The surface that this binder covered was mostly helical: two helical stretches of the target, bordered by a loop and by parts of strands, offering a mixture of aromatic, small and charged side chains. The target was a eukaryotic protein containing the alpha-beta domain of large ribosomal subunit protein uL6, and its partner was a helical minibinder of 67 residues. All structures and outcomes described here were computed, and none was tested at the bench.

Target sequence: MKVINSQKKITIPEGVTAEVKSRSVKITGPRGTLSKSFNHLSMDINLIKDKNIIQLDVWFGNKAQIACIKTVSSHIENMITGVTKGFEYKMRFVYAHFPINVAVVDSGRTVEIRNFFGEKIVRRIELLNGITCVRSEKVKDEIVLSGNDLELLSQSCATIQLRSAIKYKDVRKFLDGIYVSERNVIETN

Starting binder sequence: GERNISPRMERIALHMIRKTEDEDKRALLLYEFNQNDNDEEILGILYYYLGDDPDFQELAEEYLRDQ

In silico complex, binder last:
């Protein structure tokens, strides 16, 4: 059964500017600008300028198309939060025998993993655009990644977690690796 | 919230994740799967990233017919 219209509205807060062209959304705020294209989706995205609202519409949608409205609205809300407050993910190193050595190089743009299960090979991850990493000052065996674009932050963390795994199939026997332990919105006050 | 994902949706999601050849995309999909709590959220994410995949389209149609 198809629904005639399914709608969701996203309020653009003060200090944030939105531009919408043909399902591409550009959000500008104090921390910078983010742009994302939703052209791959059957969905209307419109800026209602006099109310400062981005309105999402799906006409005659099936349940999958309607479910995706929430996904898109979350992406846009995260863009707003990213350009106003920013995001950070904390990742912790887990190991039984061989301590995982993590170096952060290229001014926070590259993560190097050494001694994973005693290996001599260096696993190098370049972080996605706008994402930076630092070693935690207070917590042993922790790195902190941050940026404005939550999707790129999540992707960068997922890549680090993947590259710190022994196998890509059933690795339930070994827990060694680097895992996300906290996800935060950066507070300025 | 509490996680309430049907066995049917779990099988669809893990099948699609397992067949994804790009290691970085597979890792992101698995991460997103683990961060979401119900069938509708998972369906929206799969449609967002894999809506054009014919295998997903077929599996999603079968899932929706059984609803």
């Amino acid at each position: 059964m198809k629904v005639i219209n399914s709608q969701k509205k996203i309020t653009i807060p003060e200090g944030v500017t939105a531009e919408v062209k043909s399902r591409s959304v550009k959000i500008t705020g104090p921390r910078g600008t983010l742009s994302k294209s939703f052209n791959h989706l059957s969905m209307d995205i419109n800026l209602i300028k006099d109310k400062n609202i981005i309105q999402l519409d799906v006409w005659f949608g099936n349940k999958a198309q309607i479910a995706c409205i929430k996904t898109v609205s979350s992406h846009i809300e995260n863009m707003i939060t990213g350009v106003t407050k920013g995001f950070e993910y904390k990742m912790r190193f887990v190991y039984a025998h061989f301590p995982i050595n993590v170096a952060v190089v290229d001014s926070g743009r590259t993560v190097e993993i050494r001694n994973f299960f005693g290996e001599k090979i260096v696993r190098r991850i370049e972080l996605l655009n706008g994402i930076t990493c630092v070693r935690s000052e207070k917590v042993k065996d922790e790195i902190v990644l941050s940026g404005n674009d939550l999707e790129l932050l999540s992707q960068s963390c997922a890549t680090i977690q993947l590259r710190s795994a022994i196998k890509y199939k059933d690795v339930r026997k070994f827990l060694d690796g680097i895992y996300v332990s906290e996800r935060n919105v950066i507070e300025t006050n | 919230g509490e996680r309430n994902i049907s066995p049917r949706m779990e099988r669809i999601a893990l099948h699609m994740i397992r067949k994804t050849e790009d290691e970085d995309k597979r890792a992101l999909l698995l991460y997103e799967f683990n961060q979401n709590d119900n069938d509708e959220e998972i369906l929206g994410i799969l449609y967002y990233y894999l809506g054009d995949d014919p295998d997903f389209q077929e599996l999603a149609e079968e899932y929706l017919r059984d609803q």

Each variant was made from the best binder so far, the current lead, initially the starting design.

The first substitution was Y48→I, in binder helix 3. The tyrosine lay against target F38, H40, L41, C68, T71, V72 and H75, with a backbone hydrogen bond to H40. Once this change was made, the binder was predicted to grip the target far more loosely than the current lead did. It could no longer be placed reliably on the target, perhaps because a short, branched side chain could not cover so broad a patch.

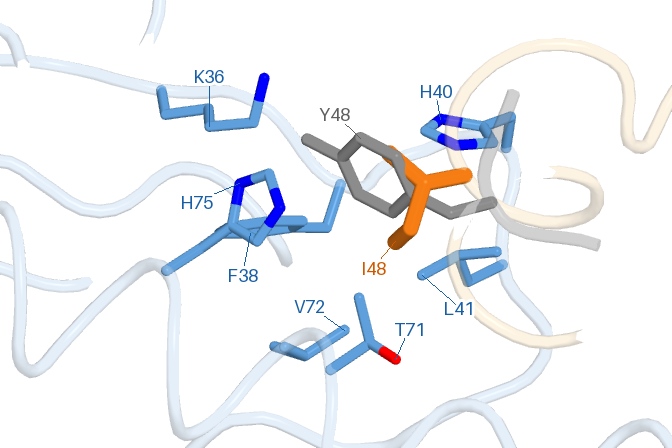
Y48→I is shown with the old side chain in gray, the new in orange, and target residues, including F38, H40 and H75, in blue. In every panel, a dashed line is a polar contact in that particular model; some don't hold up in repeat predictions, and the text doesn't count them.

Y31→L, in binder helix 2, replaced a tyrosine that touched target Y89 and S154 and hydrogen-bonded to R183. The prediction was that this left the binder holding on more tightly. Leucine rested against target A158, suggesting that nonpolar contact here was worth more than the hydrogen bond. Elsewhere, the salt bridge to target K70 passed from binder E41 to E40, and binder Y49 lost its hydrogen bond to target E151. This variant became the current lead.

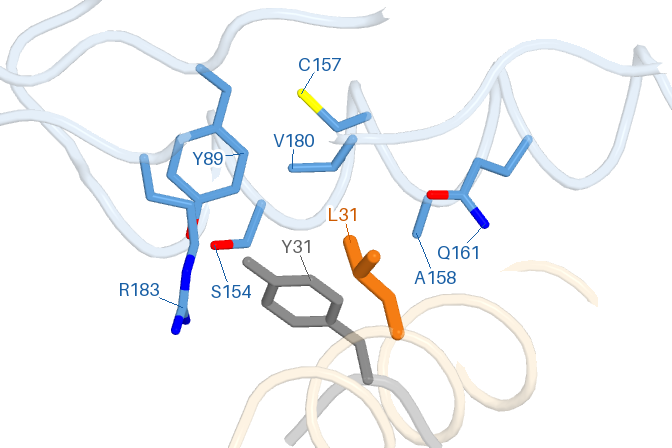
Y31→L is shown with target Y89, S154, A158 and R183.

L31→F/Y48→L changed both the leucine on target A158 and the tyrosine on target F38, T71 and H75. Computed scoring placed the pair about level with the current lead, which was retained. Binder F31 reached target Y89, S154, C157, A158, Q161 and V180, while binder L48 kept the tyrosine's partners. Either both substitutions mattered little, or a gain at one offset a loss at the other.

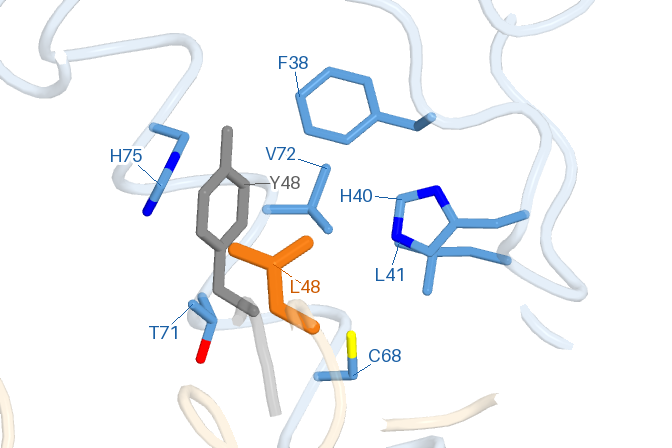
Y48→L, one of the paired substitutions, is shown with target F38, H40, T71 and H75.

D24→E lengthened an acidic side chain in binder helix 2, where aspartate made a salt bridge with target R163 and a backbone hydrogen bond to target Q155. In this binder, the substitution did not appreciably alter predicted binding, and it was not kept. Glutamate preserved the backbone bond but lost the salt bridge, which therefore seemed to contribute little.

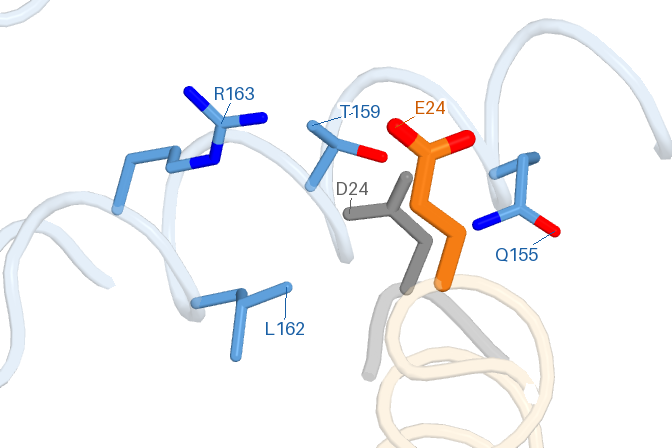
D24→E is shown with target Q155, T159 and R163.

Y48→L was then made alone, removing the ring that lay on target F38, T71 and H75. By the model's reckoning, this variant was a far weaker binder than the current lead. No trustworthy bound arrangement emerged. Since the earlier pair differed only in having F31, that phenylalanine had apparently compensated for a costly loss at binder position 48.

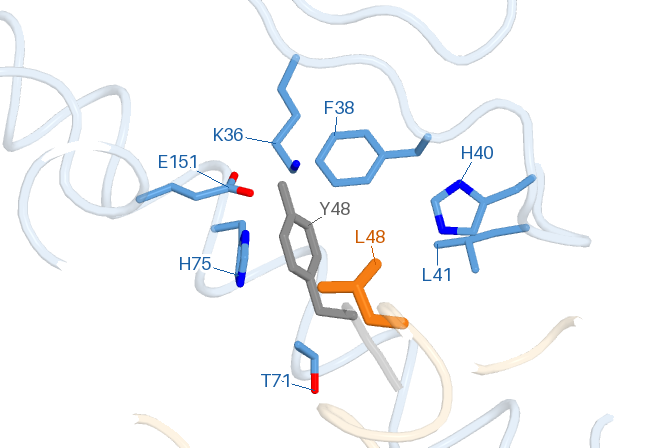
Y48→L is shown with target F38, H40, L41 and H75.

L28→T, in binder helix 2, replaced a leucine that leaned on target S154 and Q155. The variant was predicted to lose affinity and was set aside. Threonine only grazed target Q155 and A158, and the backbone bond from binder D24 to target Q155 disappeared, as did the bridge from binder E40 to target K70. The shorter, more polar side chain probably supported the helix less well against the target.

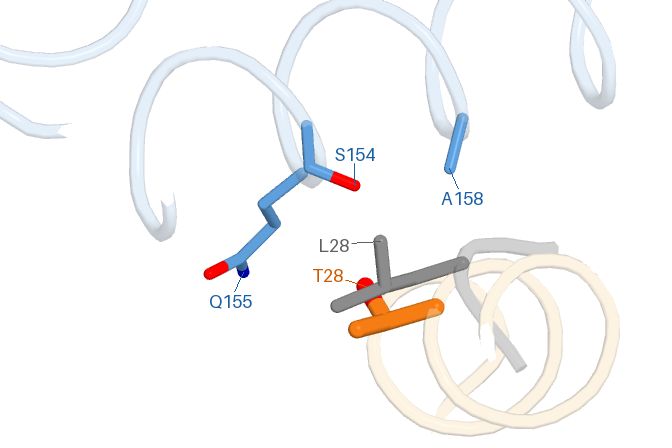
L28→T is shown with target S154, Q155 and A158.

Y48→H put a different ring where tyrosine met target F38, T71 and H75. With histidine in place, the binder was expected to hold the target far more loosely than the current lead did. Its position on the target was too uncertain for contacts to be read. A smaller, more polar ring apparently could not stand in for tyrosine's broad face.

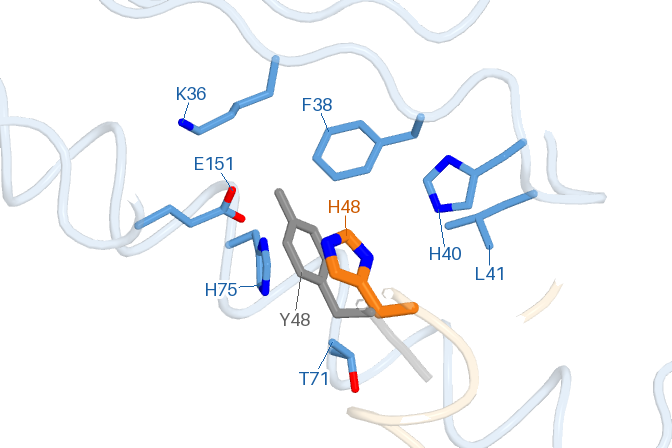
Y48→H is shown with target F38, H40, T71 and H75.

L31→F, by itself, enlarged the binder side chain resting on target A158. In all likelihood, the calculations indicated, it left the binder attached far more tightly. The ring spread across target Y89, S154, C157, A158, Q161 and V180, and binder Y49 regained its hydrogen bond to target E151. Phenylalanine probably filled a hollow that leucine only partly occupied, without a hydroxyl to accommodate as tyrosine had. This variant became the current lead.

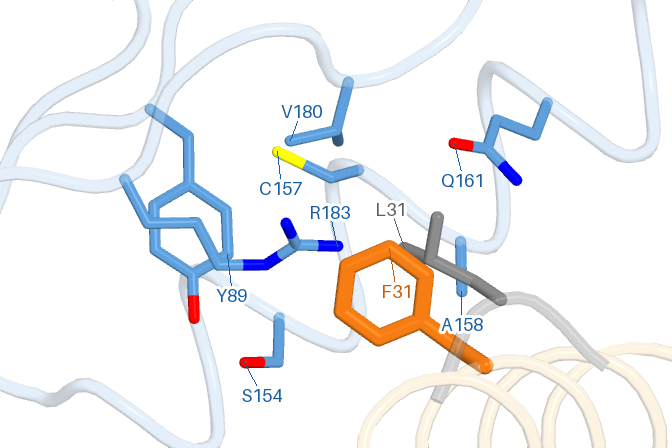
L31→F is shown with target Y89, C157, A158 and V180.

F31→Y/N34→F added a hydroxyl to the ring in that hollow and replaced a helix 2 asparagine that had no lasting contact with the target. Scoring put its predicted binding far below that of the current lead. Binder Y31 retained only target A158 and V180, and binder F34 found no steady partner. A poorly accommodated hydroxyl would fit the earlier results at position 31, although a cost from F34 could not be excluded.

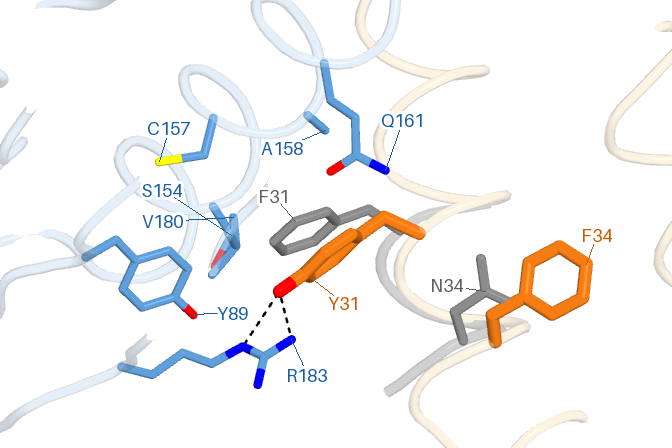
F31→Y/N34→F is shown with target Y89, A158, V180 and R183.

E40→Q/Y49→T altered binder helix 3, where E40 touched target A67 and formed a salt bridge with K70, and Y49 hydrogen-bonded to target E151. Together, the substitutions sharply reduced predicted binding. Binder Q40 merely brushed target K63 and A67, and binder T49 made no persistent contact. Losing the charge pair, the hydrogen bond or both could have been responsible.

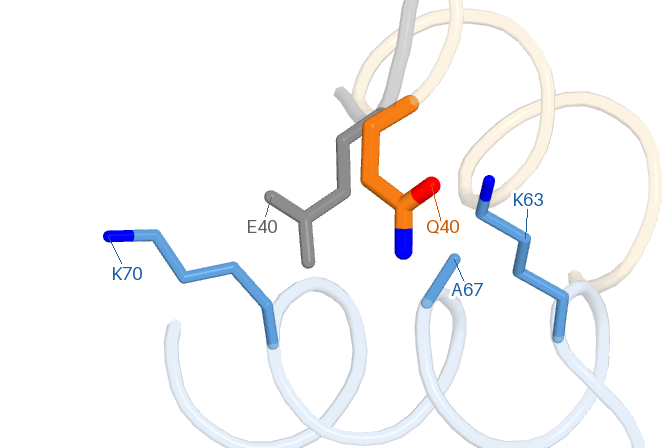
E40→Q is shown with target K63, A67 and K70.

Q35→E/N38→D introduced two negative charges. Binder Q35, in helix 2, had hydrogen-bonded to target R183, whereas binder N38, in a loop, had no regular target partner. The model judged this variant about as good a binder as the current lead, which stayed. Binder E35 formed a salt bridge with target R183, and D38 remained unengaged. The cost of drawing water away from the charges may have cancelled their attraction.

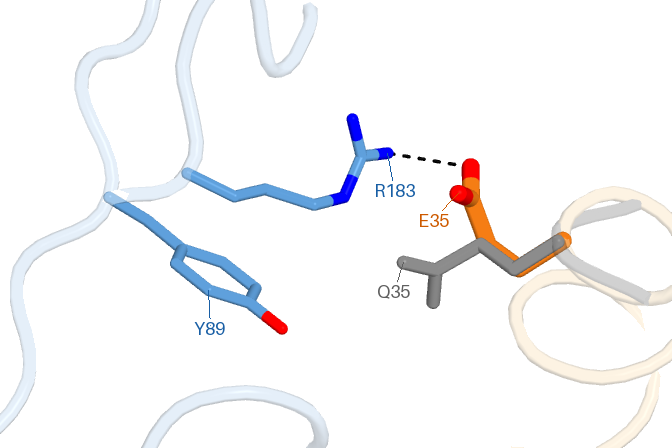
Q35→E is shown with target Y89 and R183.

F31→L/E40→I replaced the binder ring in the hollow around target A158 and the glutamate that met target A67 and K70. The variant was predicted to suffer a large loss of affinity. Leucine touched only A158, isoleucine scarcely reached A67, and binder Y49 lost its bond to target E151. The earlier comparison of leucine with phenylalanine could account for a large drop, so the share due to I40 remained unknown.

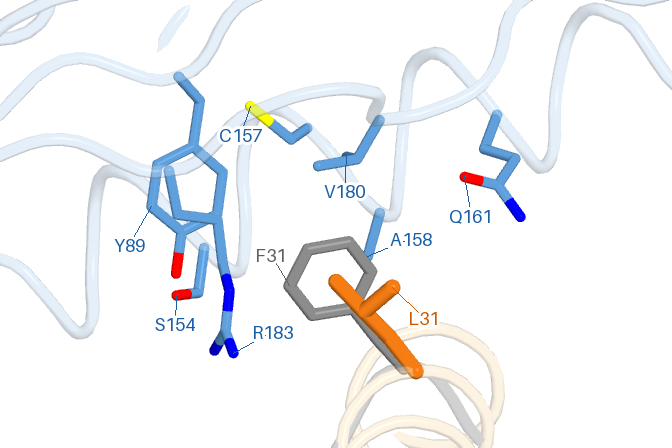
F31→L is shown with target Y89, S154, A158 and V180.

E32→D/E40→V shortened a helix 2 glutamate that only skimmed target S154 and removed the helix 3 glutamate beside target A67 and K70. Once both changes were made, the modelled grip was far looser than that of the current lead. Binder D32 had no stable contact, while V40 still touched target A67 but could form no salt bridge. Lost charge at binder position 40 was a plausible cause, but both new residues also tend to favor helices less than glutamate does.

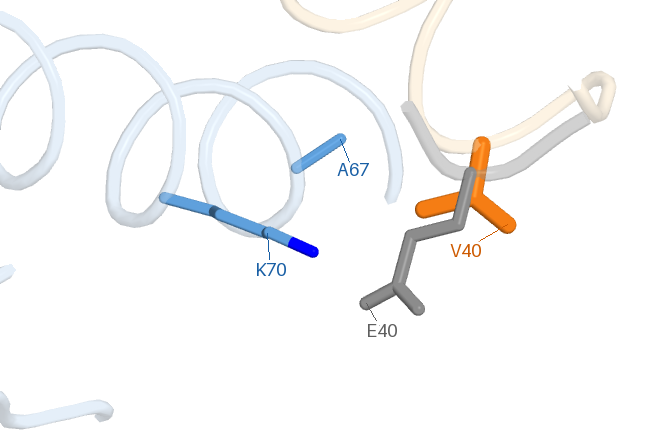
E40→V is shown with target A67 and K70.

Q35→M exchanged the binder amide that hydrogen-bonded to target R183 for a flexible, nonpolar chain. According to the prediction, this left the binder attached about as tightly, and the current lead stood. Methionine lay against R183, while binder D24 lost its salt bridge to target R163. Packing against the arginine seemed an adequate replacement for hydrogen bonding to it.

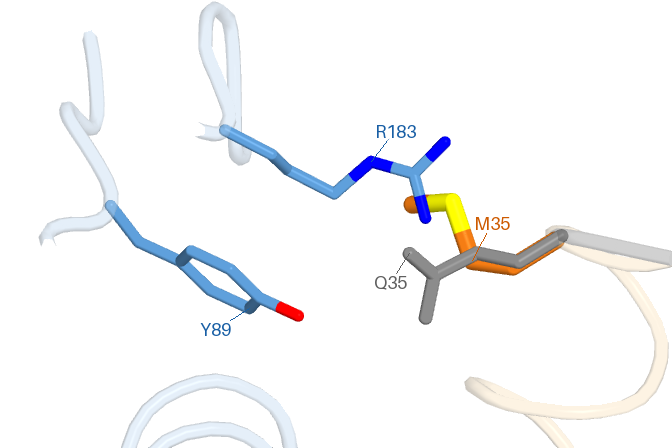
Q35→M is shown with target Y89 and R183.

Q35→I/L64→D changed the same partner of target R183, along with a leucine in binder helix 4 that touched target K63. Computed scoring placed this variant far above the current lead, and both substitutions were kept. Binder I35 rested against R183, and D64 stayed against K63, which now also met binder L43, Y63 and Q67. Binder F31 lost contact with target C157. Aspartate may have helped settle the lysine among these residues, although no salt bridge appeared, and neither substitution was tested alone.

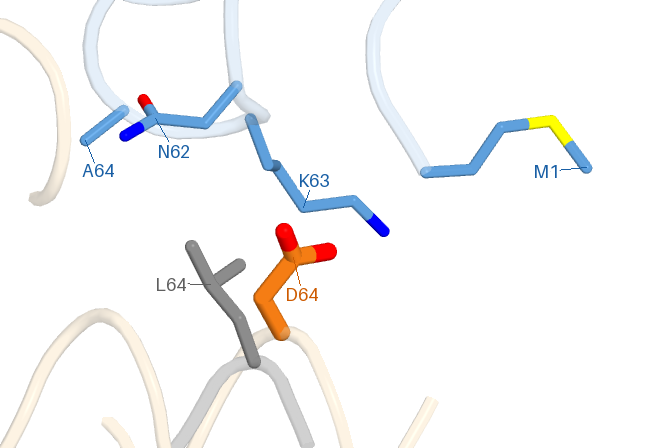
L64→D is shown with target N62, K63 and A64.

That variant was the best overall. It carried Y31→F/Q35→I/L64→D relative to the start and was predicted to bind far better, with a confidently modelled interface.

Final binder sequence: GERNISPRMERIALHMIRKTEDEDKRALLLFEFNINDNDEEILGILYYYLGDDPDFQELAEEYDRDQ

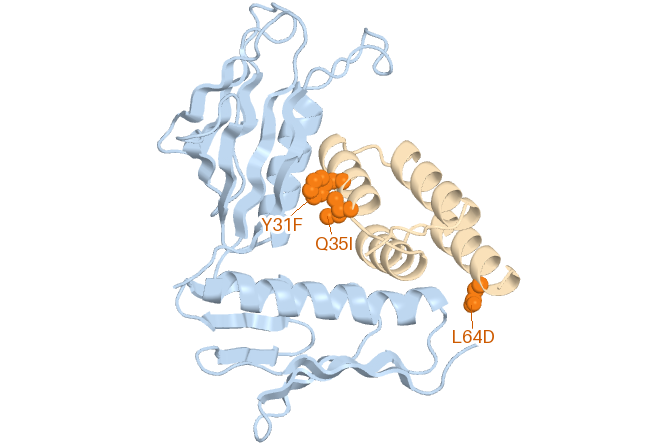
The whole final complex is shown with the target in pale blue, the binder in pale orange, and the side chains of Y31→F/Q35→I/L64→D as orange spheres.

The predictions favored a binder with two aromatic anchors: tyrosine at position 48 on the patch around target F38, T71 and H75, and phenylalanine at 31 among target Y89, A158 and V180. Leucine at binder position 28 supported them. Keeping binder E40 near target A67 and K70, and Y49 near target E151, looked prudent, though neither was changed alone and the final model showed E40 touching only A67. Binder position 35 accepted polar or nonpolar partners for target R183, and isoleucine there was favored together with aspartate at 64, beside target K63. The changes to avoid were smaller side chains at 48, leucine or tyrosine at 31, threonine at 28 and, less certainly, loss of the negative charge at 40.